Mutating a nanobody against a YpoC family protein

The binder covers a mostly helical face of a YpoC family protein from Bacillales, where hydrophobic side chains lie among charged ones, along with a neighbouring loop. Every structure and outcome here reflects a prediction model's view of the interface, not a laboratory measurement.

Target sequence: MHKAGMDRKALLYSCWNNWLDMKEKIEEAYKQKNPEAANLIDIAIGNYLEMLGLFMNTESSSIDMSLIEPLNGIERLQYIRTKRAGHFAYVQLDALYSEAMKKAVSRLAMIK

Starting nanobody: EVQLVESGGGVVQPGGSLRLSCAASGFTISLVPMYWYRQAAGIERELIASIGPLGTTYYADSVKGRFTISRDNSENTMYLQMNSLRAEDTGLYYCVKGPSASYSLGSPGDFRHWGQGTLVTVSS

Folding the sequences together gives this model.
């Protein structure tokens, strides 16, 4: 069960920093045609789900109840899962991360 | 089945050190974010440290410079080295696993998995 306030902000930046660390490795893996790229995308999907979960109602078991979920996020994530061998999966995932982060920062600013 | 077993807690004087361990089974520790939380009596659980899949770490300001999170992927074990312990570090310390890519919307099961905790008491 997540705690309010401080845990949310700390975990958000932890998730974001994990993503930033992964971006360069994923780009290099695709450039080198390293099959590890798909595994790195899977890791990044898990980290993305953790990030979304920070802004769910604490009684919810469904990620689609997240206050920071990007528009059409569920469908976009399914596409990423089916296409994770290709560079387009990374591009789509980066868009999801960026959109979720914008919403998260806005909501944290409202807390003061 | 996911299991997290914390150990290494105990009673220590202020200024002392302890090393906590979290032995994981049922998943590969390097594929998910991992966390240490603590809970003092009458206070909500507090995130104190995290380690990402590729080794990126985060620390709460209250422990930064004194605590070090690490892992040994060959032993599938996470650690928390706690130095320069203070009375306010007293509490129950939990190992926590974040979600994997296989987590499905609407599936029964924990979004995160929590250990049972190990007690740390800092007293003179």
């Amino acid at each position: 069960m997540h705690k309010a306030g401080m845990d949310r902000k700390a975990l958000l930046y932890s998730c974001w920093n994990n993503w930033l660390d992964m971006k360069e490795k994923i780009e290099e893996a695709y450039k080198q045609k390293n099959p590890e790229a798909a595994n790195l995308i899977d890791i990044a999907i898990g980290n993305y789900l953790e990030m979304l979960g920070l802004f769910m109602n604490t009684e919810s078991s469904s990620i689609d109840m997240s206050l920071i979920e990007p528009l059409n996020g569920i469908e976009r994530l399914q596409y990423i899962r089916t296409k994770r061998a290709g560079h387009f999966a990374y591009v789509q995932l980066d868009a999801l991360y960026s959109e979720a982060m914008k919403k998260a920062v806005s909501r944290l600013a409202m807390i003061k | 089945e996911v299991q997290l077993v914390e150990s290494g807690g105990g009673v220590v004087q202020p200024g002392g050190s302890l090393r906590l361990s979290c032995a994981a089974s049922g998943f590969t520790i390097s594929l998910v974010p991992m966390y240490w939380y603590r809970q003092a009596a009458g206070i909500e659980r507090e995130l104190i440290a995290s380690i990402g899949p590729l080794g990126t770490t985060y620390y709460a300001d209250s422990v930064k410079g004194r605590f070090t999170i690490s892992r040994d992927n060959s032993e599938n074990t996470m650690y928390l080295q706690m130095n320069s312990l203070r009375a306010e570090d007293t509490g129950l310390y939990y190992c926590v696993k974040g979600p994997s890519a296989s987590y499905s919307l609407g599936s029964p099961g924990d979004f995160r998995h929590w250990g049972q905790g190990t007690l740390v008491t800092v007293s003179s």

Numbering runs sequentially along each chain, with no antibody scheme. Mutations are always in the binder, within its three binding loops, CDR1 to CDR3. Each round builds on the best design so far, called the parent.

Round 1 pairs Gly52Gln in CDR2 with Ala101Met in CDR3. Gly52 has no steady contact, while Ala101 rests against target Asp42 and Ile45 and hydrogen-bonds through its backbone to target Arg81. The bottom line is much poorer predicted binding, so the parent stays. The variant cannot be placed confidently on the target, possibly because one or both long side chains lack room.

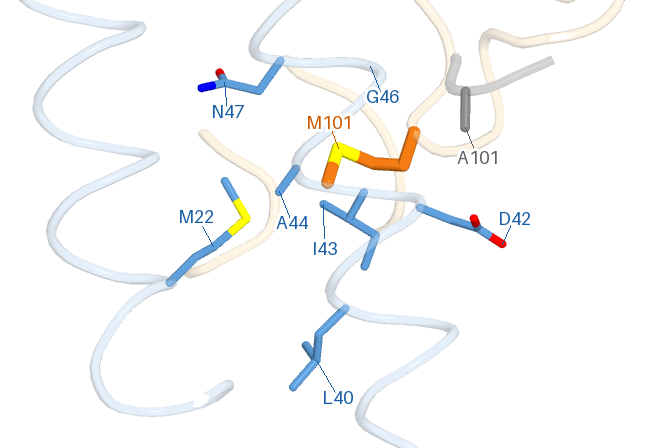
Ala101Met overlaid on the parent's pose near target Asp42, Ile43 and Gly46, with the old side chain gray, the new one orange and target residues blue. Throughout, dashed lines are the polar contacts of just the one model drawn; only those that persist from model to model count as bonds in the text.

Round 2 makes Pro99Lys and Leu105Asn in CDR3, where the old residues touch target Leu49 and Ile74, respectively. Affinity is estimated to be far below the parent's, and the pair is dropped. No reliable pose emerges. Putting polar groups against these hydrophobic partners is a plausible cause.

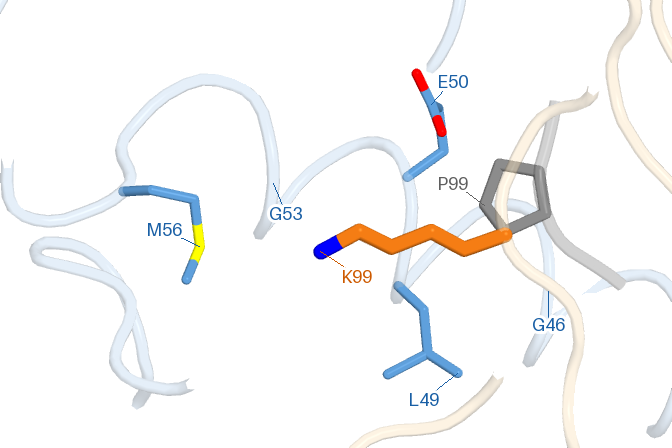
Pro99Lys with target Gly46, Leu49 and Glu50.

Round 3 combines Leu31Gln in CDR1 with Leu105Phe. Leu31 has no lasting partner, and Leu105 touches target Ile74. Per the model, the pair probably boosts affinity, and this variant becomes the parent. The pose shifts: Gln31 grazes target Asn39, and Phe105 lies against target Leu49, Leu52, Met56, Asp64, Met65 and Ser66. Binder Tyr103 trades its hydrogen bond to target Ser61 for one to target Asp64, whose backbone also bonds to that of binder Gly106. Binder Phe111 leaves target Ile63. The aromatic ring may fill the space between target helix and loop better than leucine, though neither mutation is tested alone.

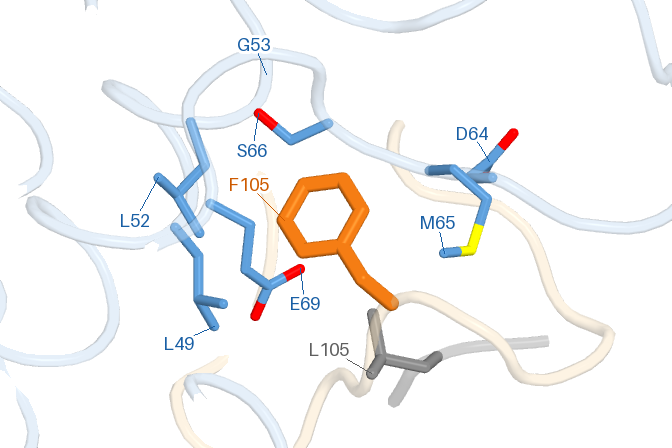
Leu105Phe with target Leu49, Leu52, Asp64, Met65 and Ser66.

Round 4 introduces Ser102Pro and Arg112His in CDR3. Ser102 brushes target Arg81, and Arg112 forms a salt bridge with target Glu50. The computed binding call is a large loss, and the parent stands. The model finds no convincing placement. Histidine, being mostly neutral, would likely give up the salt bridge, and proline may distort the loop.

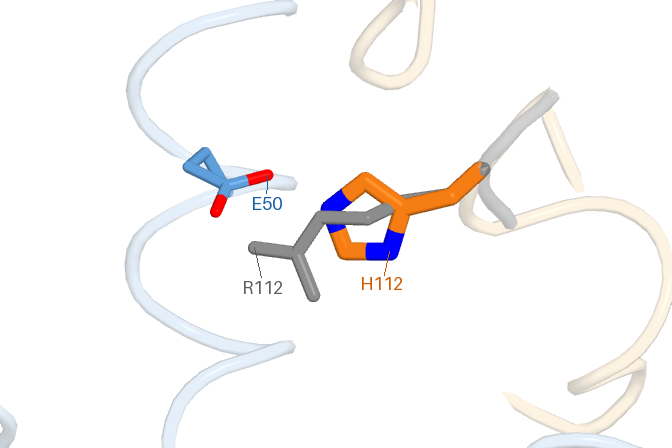
Arg112His overlaid on the parent's pose beside target Glu50.

Round 5 changes CDR2 with Gly52Pro and Pro53Ala. Gly52 still has no stable contact, and Pro53 leans on target Ile43. Given these mutations, the model expects improved binding, and both are carried forward. Ala53 keeps the contact with target Ile43, while Pro52 just reaches target Asn18. Binder Thr56 now bonds to that asparagine through its backbone instead of its side chain, and binder Tyr58 loses a hydrogen bond to target Asp7. These small changes do not clearly explain the gain; moving the proline may favor a better-fitting loop shape.

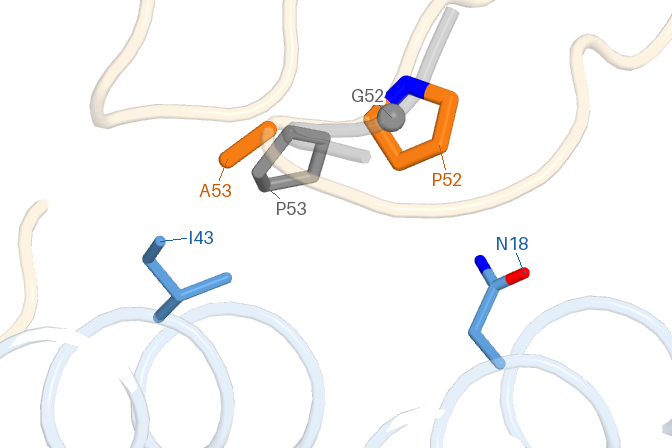
Gly52Pro and Pro53Ala with target Asn18 and Ile43.

Round 6 tries Tyr103Met and Ser104Leu in CDR3. Tyr103 touches target Leu49 and hydrogen-bonds to target Asp64, while its backbone and Ser104 both bond to target Arg81. The upshot is much poorer predicted binding, and neither is kept. Met103 retains all but the bond to target Asp64, and Leu104 finds no steady partner. Binder Phe105 gains target Ile74 but loses target Met56 and Asp64. The lost hydroxyl groups may help hold CDR3 in position.

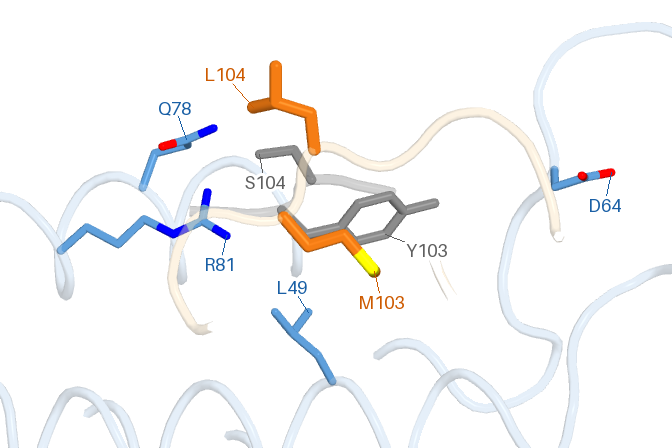
Tyr103Met and Ser104Leu with target Leu49, Asp64, Gln78 and Arg81.

Round 7 pairs Gly55Ser in CDR2 with Ser102Tyr. The old residues lightly touch target Asn18 and Arg81, respectively. Estimated affinity falls far below that of the parent, which stays. With no trustworthy pose the cause is uncertain, but the loop may need glycine's flexibility, or tyrosine may be too bulky.

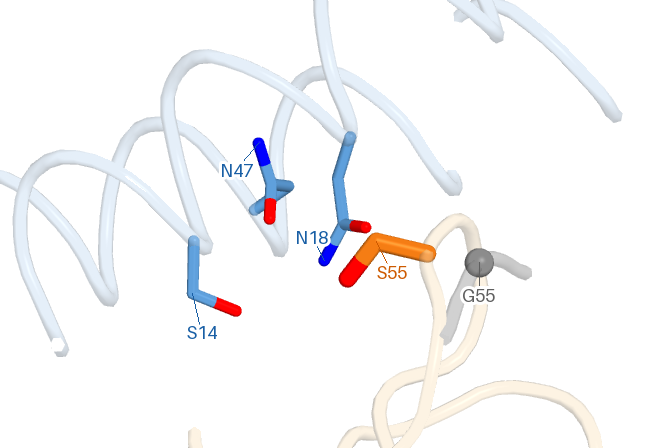
Gly55Ser overlaid on the parent's pose near target Ser14, Asn18 and Asn47.

Round 8 makes Ala101Ser and Ser102Val. Ala101 sits against target Asp42 and Ile45, with its backbone bonded to target Arg81, which Ser102 skims. According to the model, the pair probably lowers affinity sharply, so it is discarded. Both new residues keep those contacts, but the pose shifts. Binder Tyr103 and Ser104 lose their hydrogen bonds to target Asp64 and Arg81, respectively, and binder Phe105 leaves target Met56. The cost seems indirect, perhaps through a change in CDR3 shape.

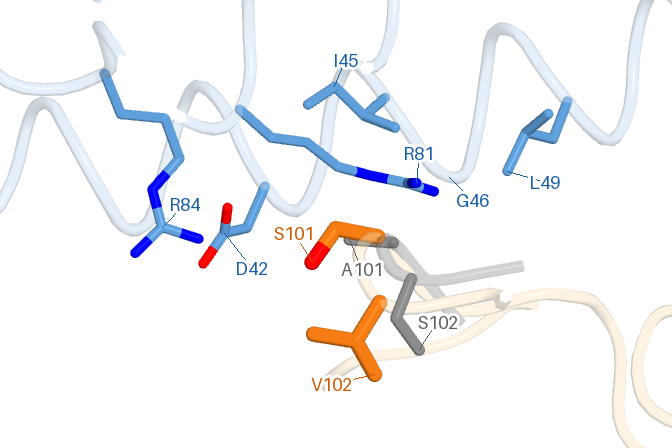
Ala101Ser and Ser102Val with target Asp42, Ile45 and Arg81.

Round 9 brings Gly106Phe and Pro108Tyr into CDR3. Gly106 shares a backbone hydrogen bond with target Asp64, and Pro108 grazes target Ile63. The model's call on binding is a loss, leaving the parent in place. Neither aromatic ring settles on the target. Binder Tyr103 and Phe105 lose their hold on target Asp64, and binder Ser104 its bond to target Arg81. Glycine and proline plausibly shape a turn that keeps this stretch close to the target loop.

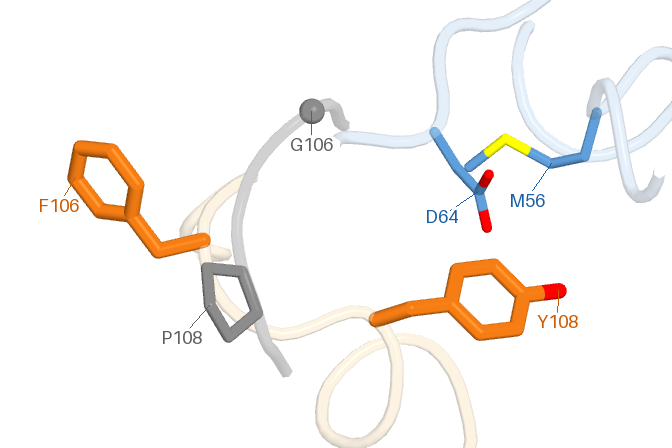
Gly106Phe and Pro108Tyr near target Met56 and Asp64, with the parent overlaid on the new pose.

Round 10 tests Ala53Trp and Leu54Glu in CDR2. Ala53 contacts target Ile43, and Leu54 lies against target Met22 and Lys25. With this pair the model expects greatly diminished binding, and the parent is retained. No dependable pose results. Tryptophan may crowd the site, and glutamate may suit the target methionine poorly despite the nearby lysine.

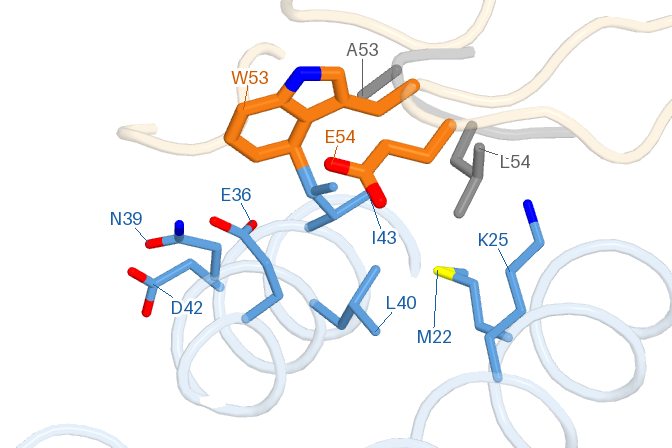
Ala53Trp and Leu54Glu with target Met22, Lys25 and Ile43.

Round 11 combines Thr56Asp in CDR2 with Ser102Arg. The Thr56 backbone bonds to target Asn18, and Ser102 brushes target Arg81. The net result is far poorer predicted binding, and both are dropped. The variant's placement is unresolved. The new arginine could be too large or be repelled by target Arg81, but its effect cannot be separated from the aspartate's.

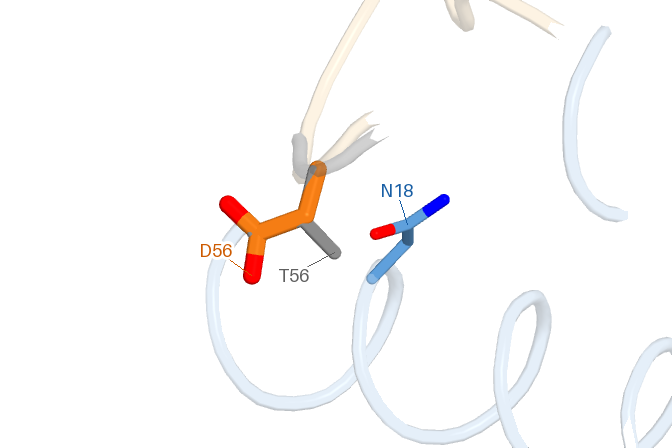
Thr56Asp overlaid on the parent's pose beside target Asn18.

Round 12 makes Gln31Trp in CDR1 and Phe111Asn in CDR3. Gln31 skims target Asn39 and Ile43, while Phe111 covers target Leu49, Glu50, Gly53 and Met56. The variant's affinity is estimated to be much lower than the parent's, and it is set aside. There is no reliable pose to inspect. Asparagine probably cannot replace the broad nonpolar ring, and tryptophan may add crowding.

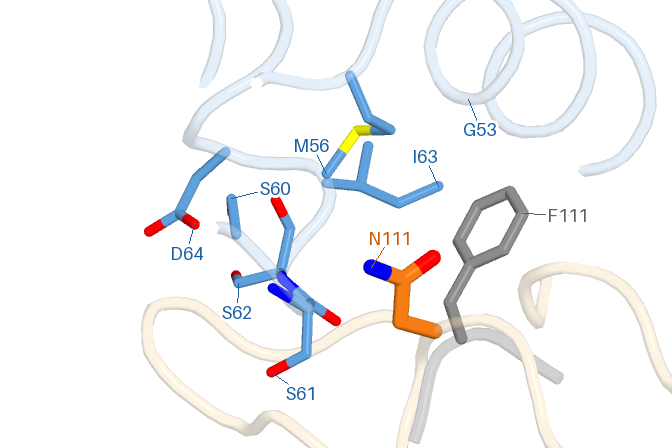
Phe111Asn with target Gly53, Met56 and Ile63.

Round 13 introduces Gly55Tyr and Ser104Trp. Gly55 just reaches target Asn18, and Ser104 hydrogen-bonds to target Arg81. Per the model, these probably reduce affinity greatly, so the parent continues. No clear binding arrangement appears. Either ring might be hard to accommodate, and losing glycine may strain CDR2.

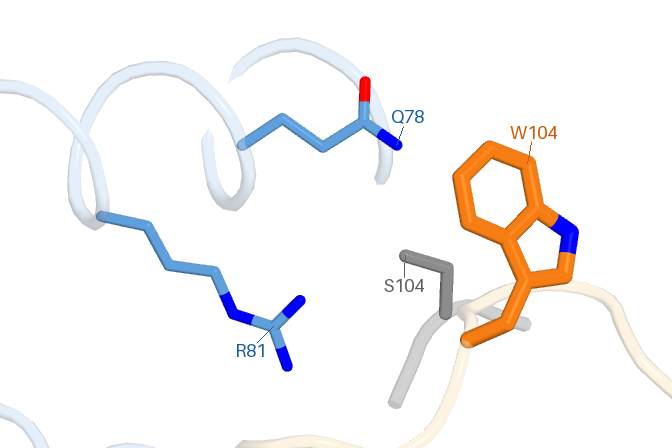
Ser104Trp with target Gln78 and Arg81.

Round 14 changes CDR1 with Pro33Met and Tyr35Lys. Both old residues rest on target Glu50, and Tyr35 also hydrogen-bonds to it. The computed binding call is a gain, making this variant the parent. Met33 keeps the contact with target Glu50 and Lys35 forms a salt bridge to it, while binder Phe111 loses touch with it. Adding a positive charge beside this glutamate is a likely reason, although the methionine may contribute.

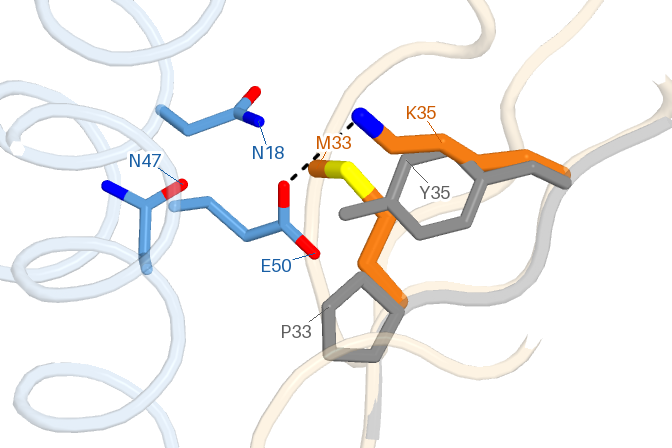
Pro33Met and Tyr35Lys with target Asn18, Asn47 and Glu50.

Round 15 pairs Tyr58Phe in CDR2 with Tyr103Met. Tyr58 touches target Leu11; Tyr103 touches target Leu49 and bonds to target Asp64 and, by its backbone, Arg81. Given the pair, the model expects diminished binding, and the parent stays. Phe58 contacts target Ala10 and Leu11, while Met103 again gives up only the bond to target Asp64. Binder Phe105 exchanges target Leu49, Leu52 and Asp64 for Ile63 and Arg81. Together with round 6, this suggests that the Tyr103 hydroxyl helps seat CDR3.

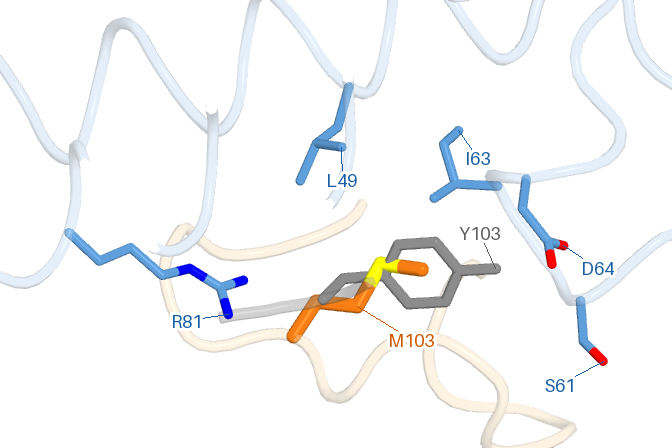
Tyr103Met with target Leu49, Asp64 and Arg81.

Round 16 tries Tyr58Pro and Ser104Arg, replacing residues that touch target Leu11 and bond to target Arg81, respectively. On balance, predicted binding is about the same, and the parent is kept. Pro58 and binder Leu47 now meet target Met6, and binder Glu46 and Ala60 reach target Gly5. Arg104 sits near the like-charged target Arg81, and binder Thr56 loses its bond to target Asn18. The added contacts may offset these costs.

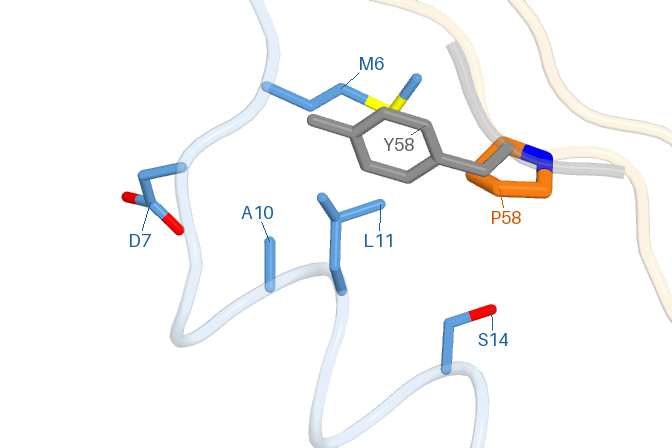
Tyr58Pro with target Met6, Asp7, Ala10 and Leu11.

The best design is the round 14 variant, carrying Leu31Gln, Pro33Met, Tyr35Lys, Gly52Pro, Pro53Ala and Leu105Phe. It is predicted to bind far better than the start, and its interface is modelled with confidence.

Final nanobody: EVQLVESGGGVVQPGGSLRLSCAASGFTISQVMMKWYRQAAGIERELIASIPALGTTYYADSVKGRFTISRDNSENTMYLQMNSLRAEDTGLYYCVKGPSASYSFGSPGDFRHWGQGTLVTVSS

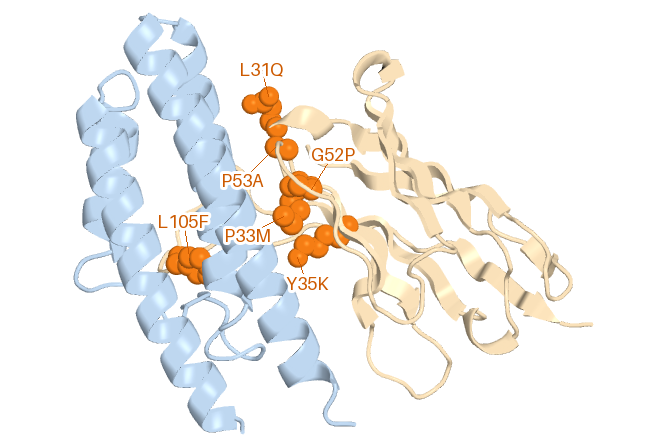
The whole final complex, with the target pale blue, the binder pale orange and side chains that differ from the start as orange spheres.

Since mutations come in pairs, preferences at single positions are inferences. The predictions favor a CDR3 that covers the patch around target Leu49 with rings: binder Pro99, Tyr103, Phe105 and Phe111. They also favor hydrogen bonds from binder Tyr103 and Gly106 to target Asp64, backbone bonds from binder Ala101 and Tyr103 to target Arg81, and positive side chains at binder positions 35 and 112 facing target Glu50. The binder's CDR2 fares best with Pro52, a small residue at 53 against target Ile43, and hydrophobic Leu54 against target Met22.

The predictions disfavor polar replacements for the hydrophobic contacts, and bulk at binder positions 53, 55, 101 and 106. Binder position 104 is less clear-cut, tolerating arginine in one pairing. Binder Ser102 is best left alone: it hardly meets the target, yet every pair that changes it is predicted to bind far worse.